# Reading a nanobody interface against a DUF960 protein

Target, a DUF960 domain-containing protein from Lactobacillaceae: MFQATDKRFATIAVASQLPDALIDALWLIIDHDLQGVFPLKNLLQFSIAANDQNNVQISFDSETTGDQIAIDTQAAYHTSYPETVLAYDDGHSQTILLPSDVDQD

Starting nanobody (VHH): EVQLVESGGGLVQPGGSLRLSCVGSGRGVGMGIRGWYRQAPGQEPEFLARINILGKTKYADSVKGRFTISRDLAKSTVYLQMDYLKPEDTAVYYCNARLILNGLNAWGQGTQVTVSS

Predicted starting complex, target first:
Amino acid sequence: MFQATDKRFATIAVASQLPDALIDALWLIIDHDLQGVFPLKNLLQFSIAANDQNNVQISFDSETTGDQIAIDTQAAYHTSYPETVLAYDDGHSQTILLPSDVDQD
Amino acid sequence: EVQLVESGGGLVQPGGSLRLSCVGSGRGVGMGIRGWYRQAPGQEPEFLARINILGKTKYADSVKGRFTISRDLAKSTVYLQMDYLKPEDTAVYYCNARLILNGLNAWGQGTQVTVSS
């Protein structure tokens, strides 16, 4: 799953809450740091937090291996950023989305 | 085009079990909220269960403890395990997908479940 493709999208919720640089960073992490390192399933979960320099740190927990990675970015952290960001691959296209995009009680 | 196809219905004795399957195809169905409804002749449709892509579930009180919804993201398939079936569970069972990208609902054609001795 998550082979590089030109059919990559972000939901309106993602685009309104994250700058393009962080959206691009999520795809780079998938392609460079995760692909071929972890067995990637259809749904990936990332955590967004501040590091010691108050820049964005993006974390990935592999549920299949139990391993974790954390990638520091040069983007300044802002408390308005979502804490959790998801990526979903349906076998035809790949989408970055928020939990609020899929939670409709 | 989104399509949902139910299977697994049939005739079963009271106290028995059935597992319904709903295979989804088309753009956005995998991200959708998936659910099960049923309708007996002359009655209003009844919500039974739903599950989102994160695995969060909701059940109607009438089936809580007897029915279990689950999904396989890789197969775009949702299941309804029905245990301790009663004659009043006799109905046509429909699966549903609420598509998050456009807010529309897709429905299957239904599968008959009959509980009788």
């Amino acid at each position: 799953m998550f082979q590089a493709t030109d059919k990559r999208f972000a939901t309106i919720a993602v685009a309104s809450q994250l700058p393009d640089a962080l959206i691009d960073a999520l795809w780079l992490i998938i392609d460079h740091d995760l692909q071929g390192v972890f067995p990637l399933k259809n749904l990936l979960q990332f955590s967004i937090a501040a590091n010691d320099q108050n820049n964005v740190q993006i974390s990935f927990d592999s549920e299949t291996t139990g391993d974790q990675i954390a990638i520091d970015t040069q983007a300044a952290y802002h408390t308005s950023y979502p804490e959790t960001v998801l990526a979903y691959d349906d076998g035809h296209s790949q989408t970055i989305l928020l939990p609020s995009d899929v939670d409709q009680d | 085009e989104v399509q949902l196809v139910e299977s697994g219905g049939g005739l079963v004795q009271p106290g028995g079990s059935l597992r319904l399957s709903c295979v989804g195809s088309g753009r956005g169905v995998g991200m959708g909220i998936r659910g099960w409804y049923r309708q007996a002749p002359g009655q209003e449709p009844e919500f039974l269960a739903r599950i989102n892509i994160l695995g969060k579930t909701k059940y109607a009180d009438s089936v809580k403890g007897r029915f279990t919804i689950s999904r396989d993201l890789a197969k775009s398939t949702v299941y309804l395990q029905m245990d301790y079936l009663k004659p009043e569970d006799t109905a046509v069972y429909y699966c549903n997908a609420r598509l998050i990208l456009n807010g529309l609902n897709a429905w299957g054609q239904g599968t008959q479940v009959t509980v009788s001795s």

The site combines target strand residues, including F9, L43, L86, Y88, T95 and L97, with nearby loops and the acidic end of the chain, P99 to D105. Numbering runs sequentially along each chain, without an antibody scheme.

All structures and binding outcomes here come from computation, and none from measurement. Each variant carries mutations in the binder and is compared with its parent, the best design so far. The first parent is the starting nanobody, which the model cannot place reliably on the target.

## R27G/K56Y

What happens when CDR1 loses an arginine and a CDR2 lysine becomes tyrosine?

Prediction: The pair is expected to reduce affinity. Neither parent nor variant docks reliably, so contacts cannot explain the decline, and the two mutations cannot be judged separately.

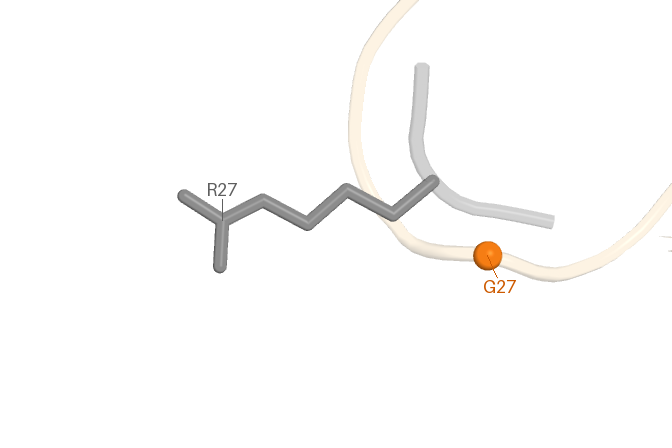
R27G, with the old binder overlaid on the new pose and no target residue near enough to draw; close-ups show old side chains in gray, new ones in orange and target residues in blue. Throughout, dashed lines are the polar contacts of just the one model drawn; the description keeps to bonds found in a majority of the models.

## R50M

How does methionine compare with arginine at this CDR2 position?

Prediction: Predicted affinity is lower. Removing a positive charge may be unhelpful against an acidic site, but the placement remains too uncertain to tell. The starting design stays the parent.

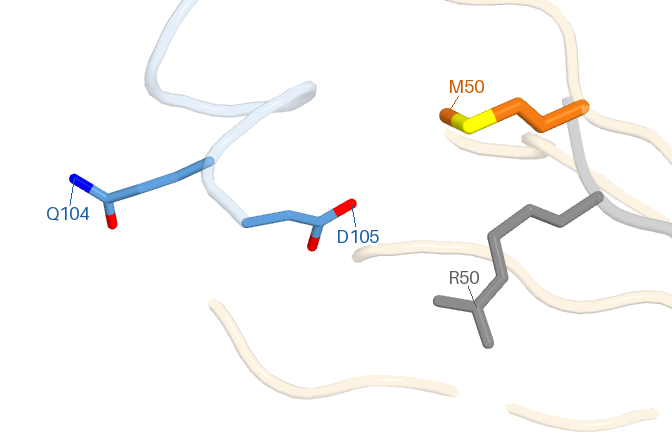
R50M, shown with target Q104 and D105.

## N52Y

What does an aromatic ring do in place of this CDR2 asparagine?

Prediction: The variant is far more likely to bind, by the model. A well-defined pose appears, with binder Y52 resting against target D103. The broad ring may help seat CDR2 against the end of the target chain. This variant becomes the parent.

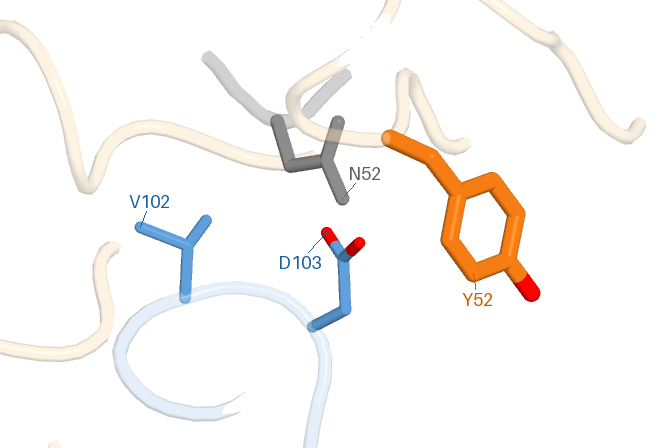
N52Y, shown with target V102 and D103.

## Y52R

How does arginine fare at the same position?

Prediction: Predicted affinity is much lower. Binder R52 still lies against target D103 and adds a salt bridge to it. However, binder R34 loses its hydrogen bonds to the backbone of target V102 and Q104, and binder R50 loses its bond to the D103 backbone. The new charge pair apparently cannot repay the disruption around it.

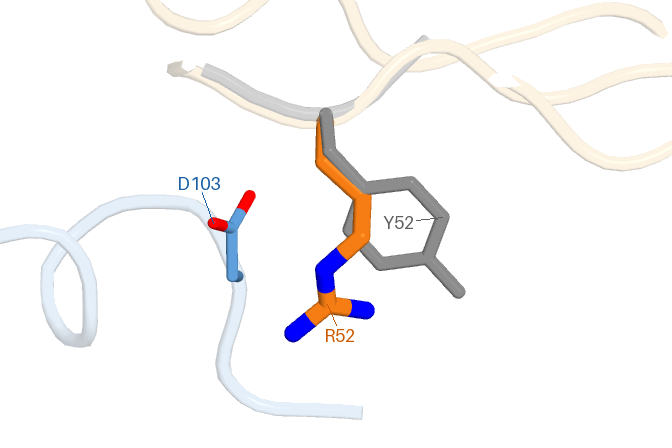
Y52R, shown with target D103.

## R34E

What follows from reversing this charge in CDR1?

Prediction: The reversal is expected to reduce affinity sharply. Binder R34 donates hydrogen bonds to the backbone of target V102 and Q104, while the variant has no dependable pose. Glutamate cannot act as that donor, and nearby target aspartates may also repel it.

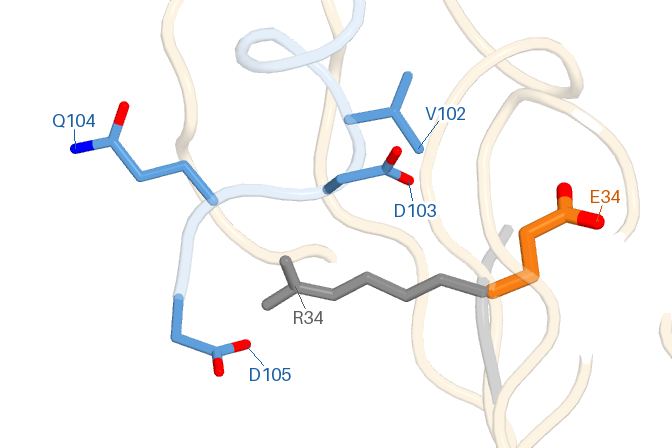
R34E overlaid on the earlier design's pose, with target V102, D103, Q104 and D105.

## L101F

What changes when this CDR3 leucine becomes phenylalanine?

Prediction: Predicted affinity is higher. Binder L101 only grazes target I12 and T95, whereas F101 packs against target F9, T11 and T95. Binder I100 also gains contact with target T11, although binder I53 leaves target L43. The larger ring probably covers a surface that leucine hardly reaches. L101F joins N52Y in the parent.

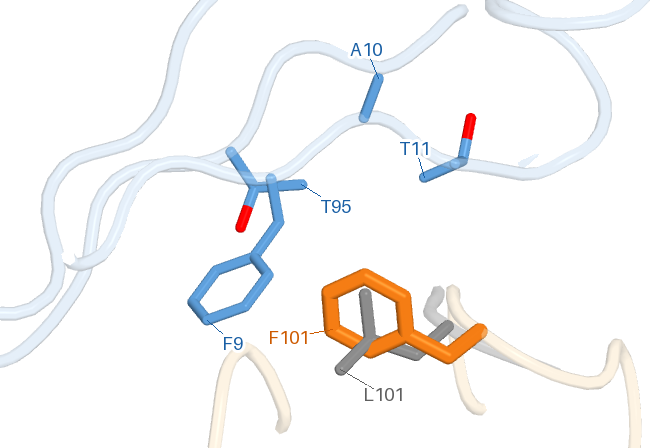
L101F, shown with target F9, A10, T11 and T95.

## Y52N

With F101 in place, what does restoring the original asparagine do?

Prediction: Binding becomes far less likely, by the model. Packing on target D103 dwindles to a light touch on V102 and D103, and the pose moves. Binder M31, I33 and I53 find new contacts, but binder R34 and R50 lose their bonds to the target backbone. Those bonds also vanish with R52, suggesting that tyrosine supports the surrounding network.

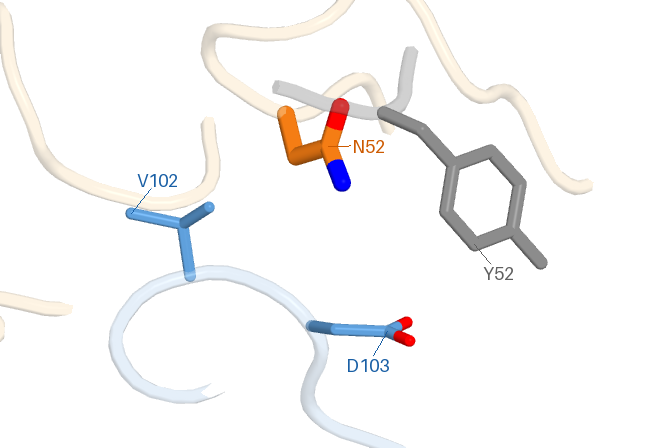
Y52N, shown with target V102 and D103.

## N105E

What is the effect of adding a negative charge here in CDR3?

Prediction: Predicted affinity is about the same. Neither asparagine nor glutamate makes lasting contact with the target, which probably explains the tolerance. The parent keeps N105.

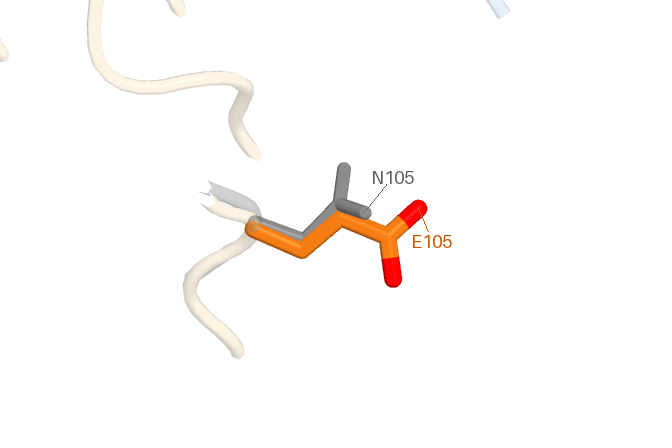
N105E, with no target residue near enough to draw.

## L104A

What about trimming the neighboring leucine to alanine?

Prediction: The mutation is expected to leave affinity essentially unchanged. Binder position 104 has no persistent target contact with either side chain, so little is at stake at the interface. L104 stays.

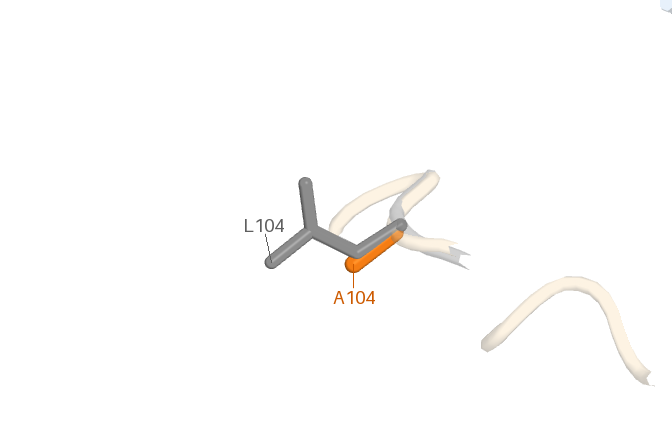
L104A, with no target residue near enough to draw.

## R98Y

How does tyrosine compare with this CDR3 arginine?

Prediction: Predicted affinity is far lower. Binder R98 hydrogen-bonds to the backbone of target S100, D101 and Q104 and packs against D101 and Q104. Tyrosine keeps only the Q104 packing. Binder R34 also loses its bond to target V102, and binder R50 switches from the backbone of target D103 to Q104. Despite some new packing elsewhere, a ring seems a poor substitute for arginine's branched, hydrogen-donating tip.

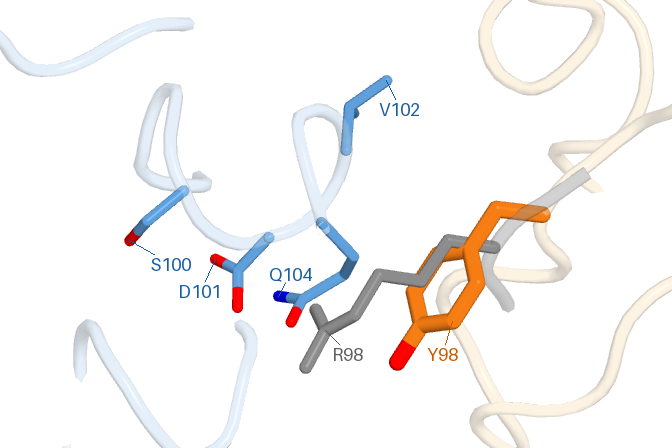
R98Y, shown with target S100, D101, V102 and Q104.

## G32M

What happens when this CDR1 glycine acquires a long side chain?

Prediction: The variant is less likely to bind, by the model. Methionine, like glycine, only brushes target V102. Binder R34 trades its hydrogen bond to V102 for packing, and binder R98 loses its bond to target S100 and its packing on D101. The added bulk may disturb these neighbors, with too little return from new packing by binder I53 and I100.

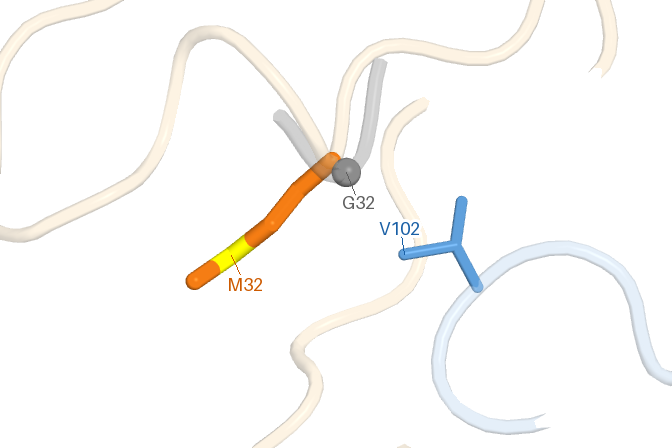
G32M, shown with target V102.

## R50K/R98N

What results from lysine in CDR2 together with asparagine in CDR3?

Prediction: Together they are expected to reduce affinity greatly. Binder R50 bonds to the backbone of target D103 and forms a salt bridge with D105; K50 instead bonds to the Q104 backbone. Binder N98 merely skims target V102, giving up the hydrogen bonds of R98. Binder Y52 gains a bond to target D105, but binder R34 loses its bond to Q104. Shorter side chains plausibly weaken the network, though neither mutation's share is isolated.

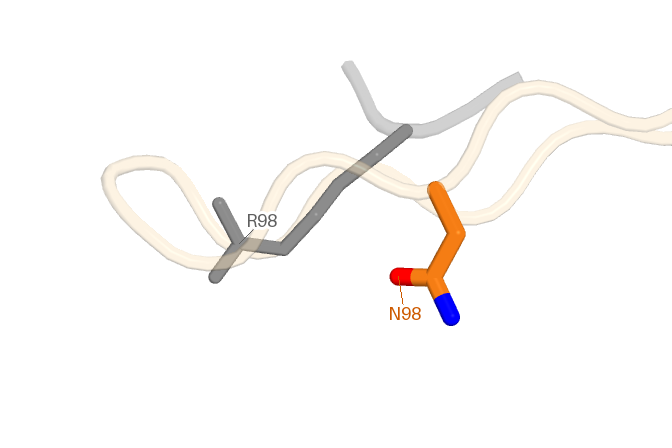
R98N, with the old binder overlaid on the new pose and no target residue near enough to draw.

## R34N

How does a neutral amide fare at binder position 34?

Prediction: Predicted affinity is much lower. The bonds from binder R34 to target V102 and Q104 give way to an uncertain pose. Asparagine carries no negative charge, so repulsion cannot be the whole story at this position; it may lack the reach or the positive charge required.

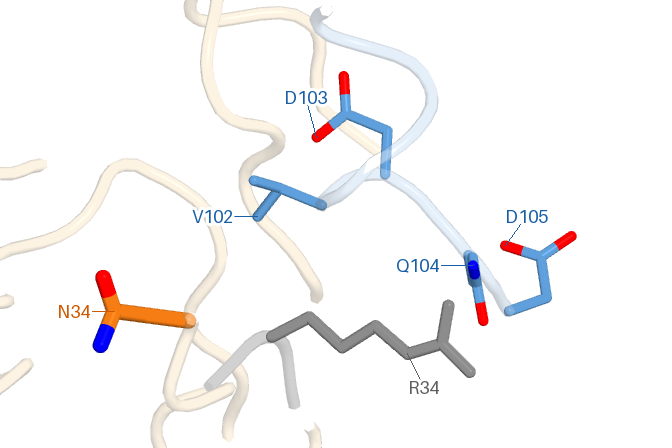
R34N, shown with target V102, D103, Q104 and D105.

## R34Y

And what does a large aromatic residue do there?

Prediction: By the model, this variant is far less likely to bind. Again no reliable pose remains, so size alone does not replace arginine. Taken together, glutamate, asparagine and tyrosine suggest a need for a long, positive donor facing the backbone of target V102 and Q104.

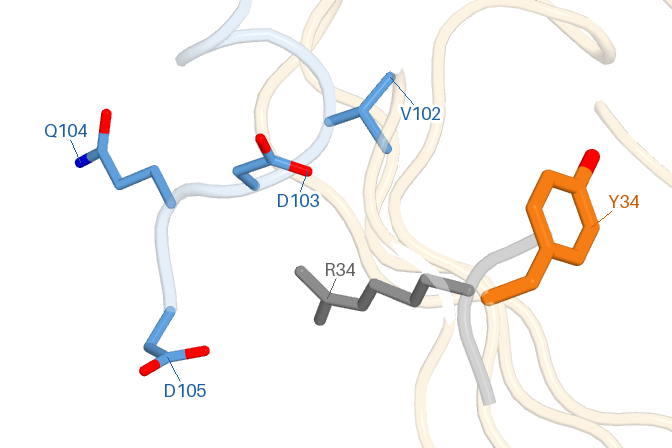
R34Y overlaid on the earlier design's pose, with target V102, D103, Q104 and D105.

## G28A/M31I

What do alanine and isoleucine do together in CDR1?

Prediction: The pair is expected to enhance affinity. Binder G28 hardly touches target D90, whereas A28 hydrogen-bonds to it through its own backbone and packs against target Y88. Binder I31 keeps methionine's contacts with target L43 and Y88 and exchanges V102 for L97. Binder R98 loses its bond to target S100 and its packing on D101. A snugger fit on the nonpolar strands may outweigh that cost, but neither mutation can be credited alone. Both enter the parent.

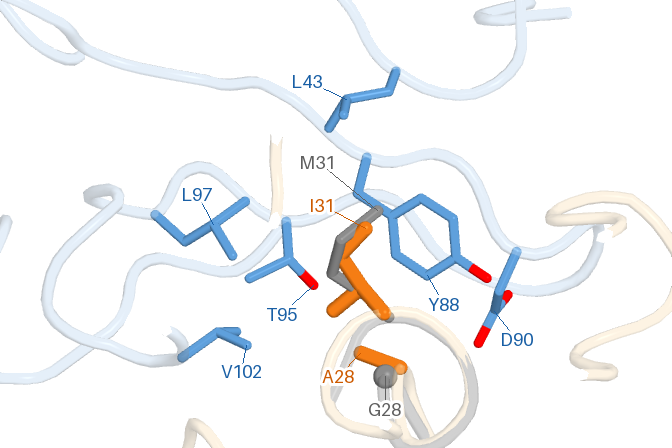
G28A and M31I, shown with target L43, Y88, D90, T95, L97 and V102.

## I53W

What follows from enlarging this CDR2 isoleucine to tryptophan?

Prediction: Predicted affinity is drastically lower. Binder I53 nestles among target L86, L97, P99, V102 and D103, and its backbone hydrogen-bonds to D103. With tryptophan, the model finds no convincing placement. The double ring is probably too large for this enclosed spot.

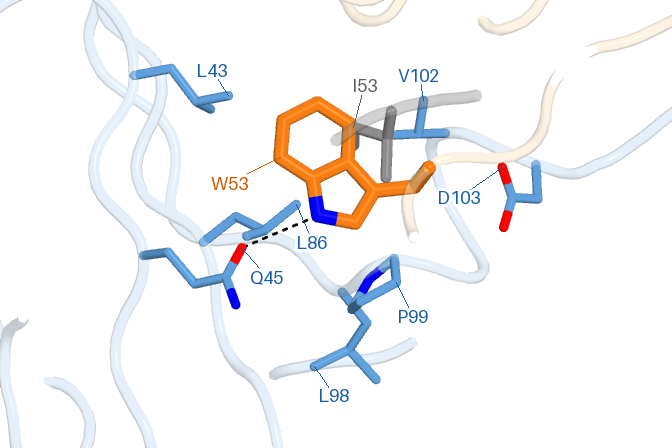
I53W, shown with target L43, Q45, L86, L98, P99, V102 and D103.

## G32M alongside A28 and I31

How does methionine at position 32 behave in the altered CDR1?

Prediction: It is again expected to reduce affinity. Contact with target V102 stays marginal. Binder R34 gains packing on V102, while binder F101 loses target F9. The knock-on changes differ between the two parents, so the cause is unclear, but both results favor glycine.

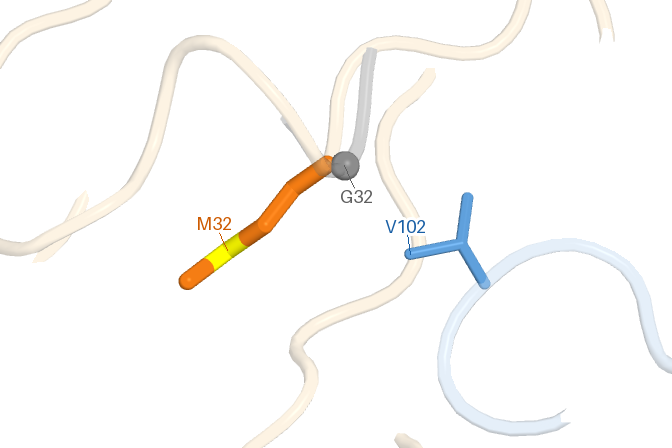
G32M, shown with target V102.

## I100Q

What does a polar glutamine do in place of this CDR3 isoleucine?

Prediction: The model makes binding much less likely. Binder I100 packs against target T11, L97 and D101; Q100 instead lies against Q104 and forms a backbone-to-backbone hydrogen bond with D101. The pose shifts, and despite new packing elsewhere, binder R27 leaves target F9 and S93 and binder A28 leaves target Y88. Isoleucine's nonpolar contacts seem to help hold the whole nanobody in position.

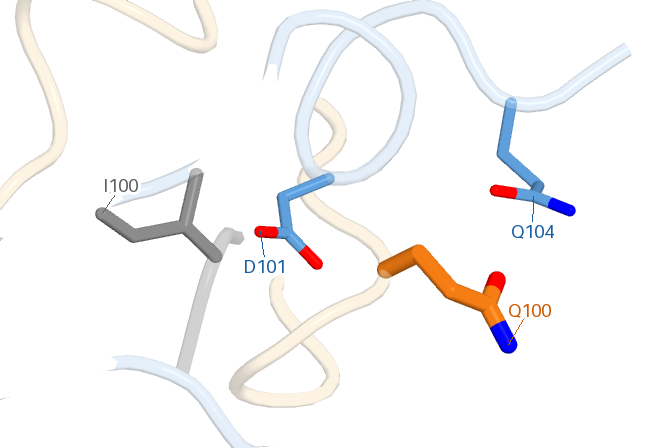
I100Q, with the old binder overlaid on the new pose, shown with target D101 and Q104.

## What this target wants from a binder

The best design carries G28A/M31I/N52Y/L101F. Its interface is modelled with confidence, and its predicted affinity is far higher than that of the start.

Final nanobody: EVQLVESGGGLVQPGGSLRLSCVGSGRAVGIGIRGWYRQAPGQEPEFLARIYILGKTKYADSVKGRFTISRDLAKSTVYLQMDYLKPEDTAVYYCNARLIFNGLNAWGQGTQVTVSS

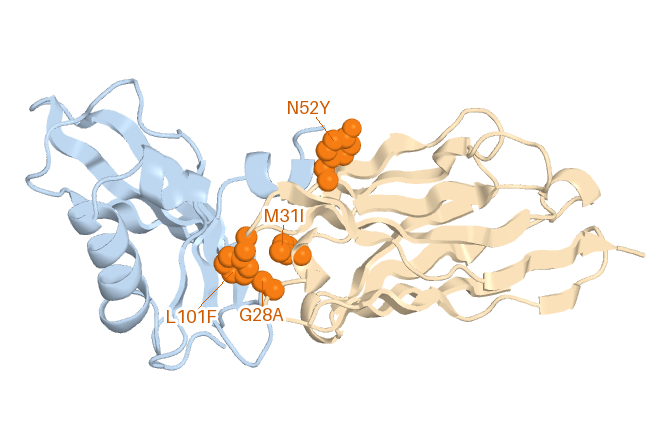
The final complex, with the target in pale blue, the binder in pale orange and side chains that differ from the start as orange spheres.

At the target's acidic end, the predictions favor arginines at binder positions 34, 50 and 98. They hydrogen-bond to the backbone between target D101 and Q104, and R50 also pairs with target D105. Beside them, binder Y52 is preferred to both asparagine and arginine.

On the target's strands, the predictions favor nonpolar side chains of fitting size: binder I53 among target L86, L97 and P99, I100 against T11 and L97, and F101 against F9 and T95. Binder A28 and I31 are favored as a pair around target Y88. Binder R27, L54 and framework L73 add packing, though none is tested alone.

The predictions argue against replacing the interface arginines, adding bulk at binder positions 32 or 53, or putting polar glutamine at 100. Binder positions 104 and 105 tolerate the changes tried. A new salt bridge or hydrogen bond appears to be a poor trade when it unsettles the contacts around it.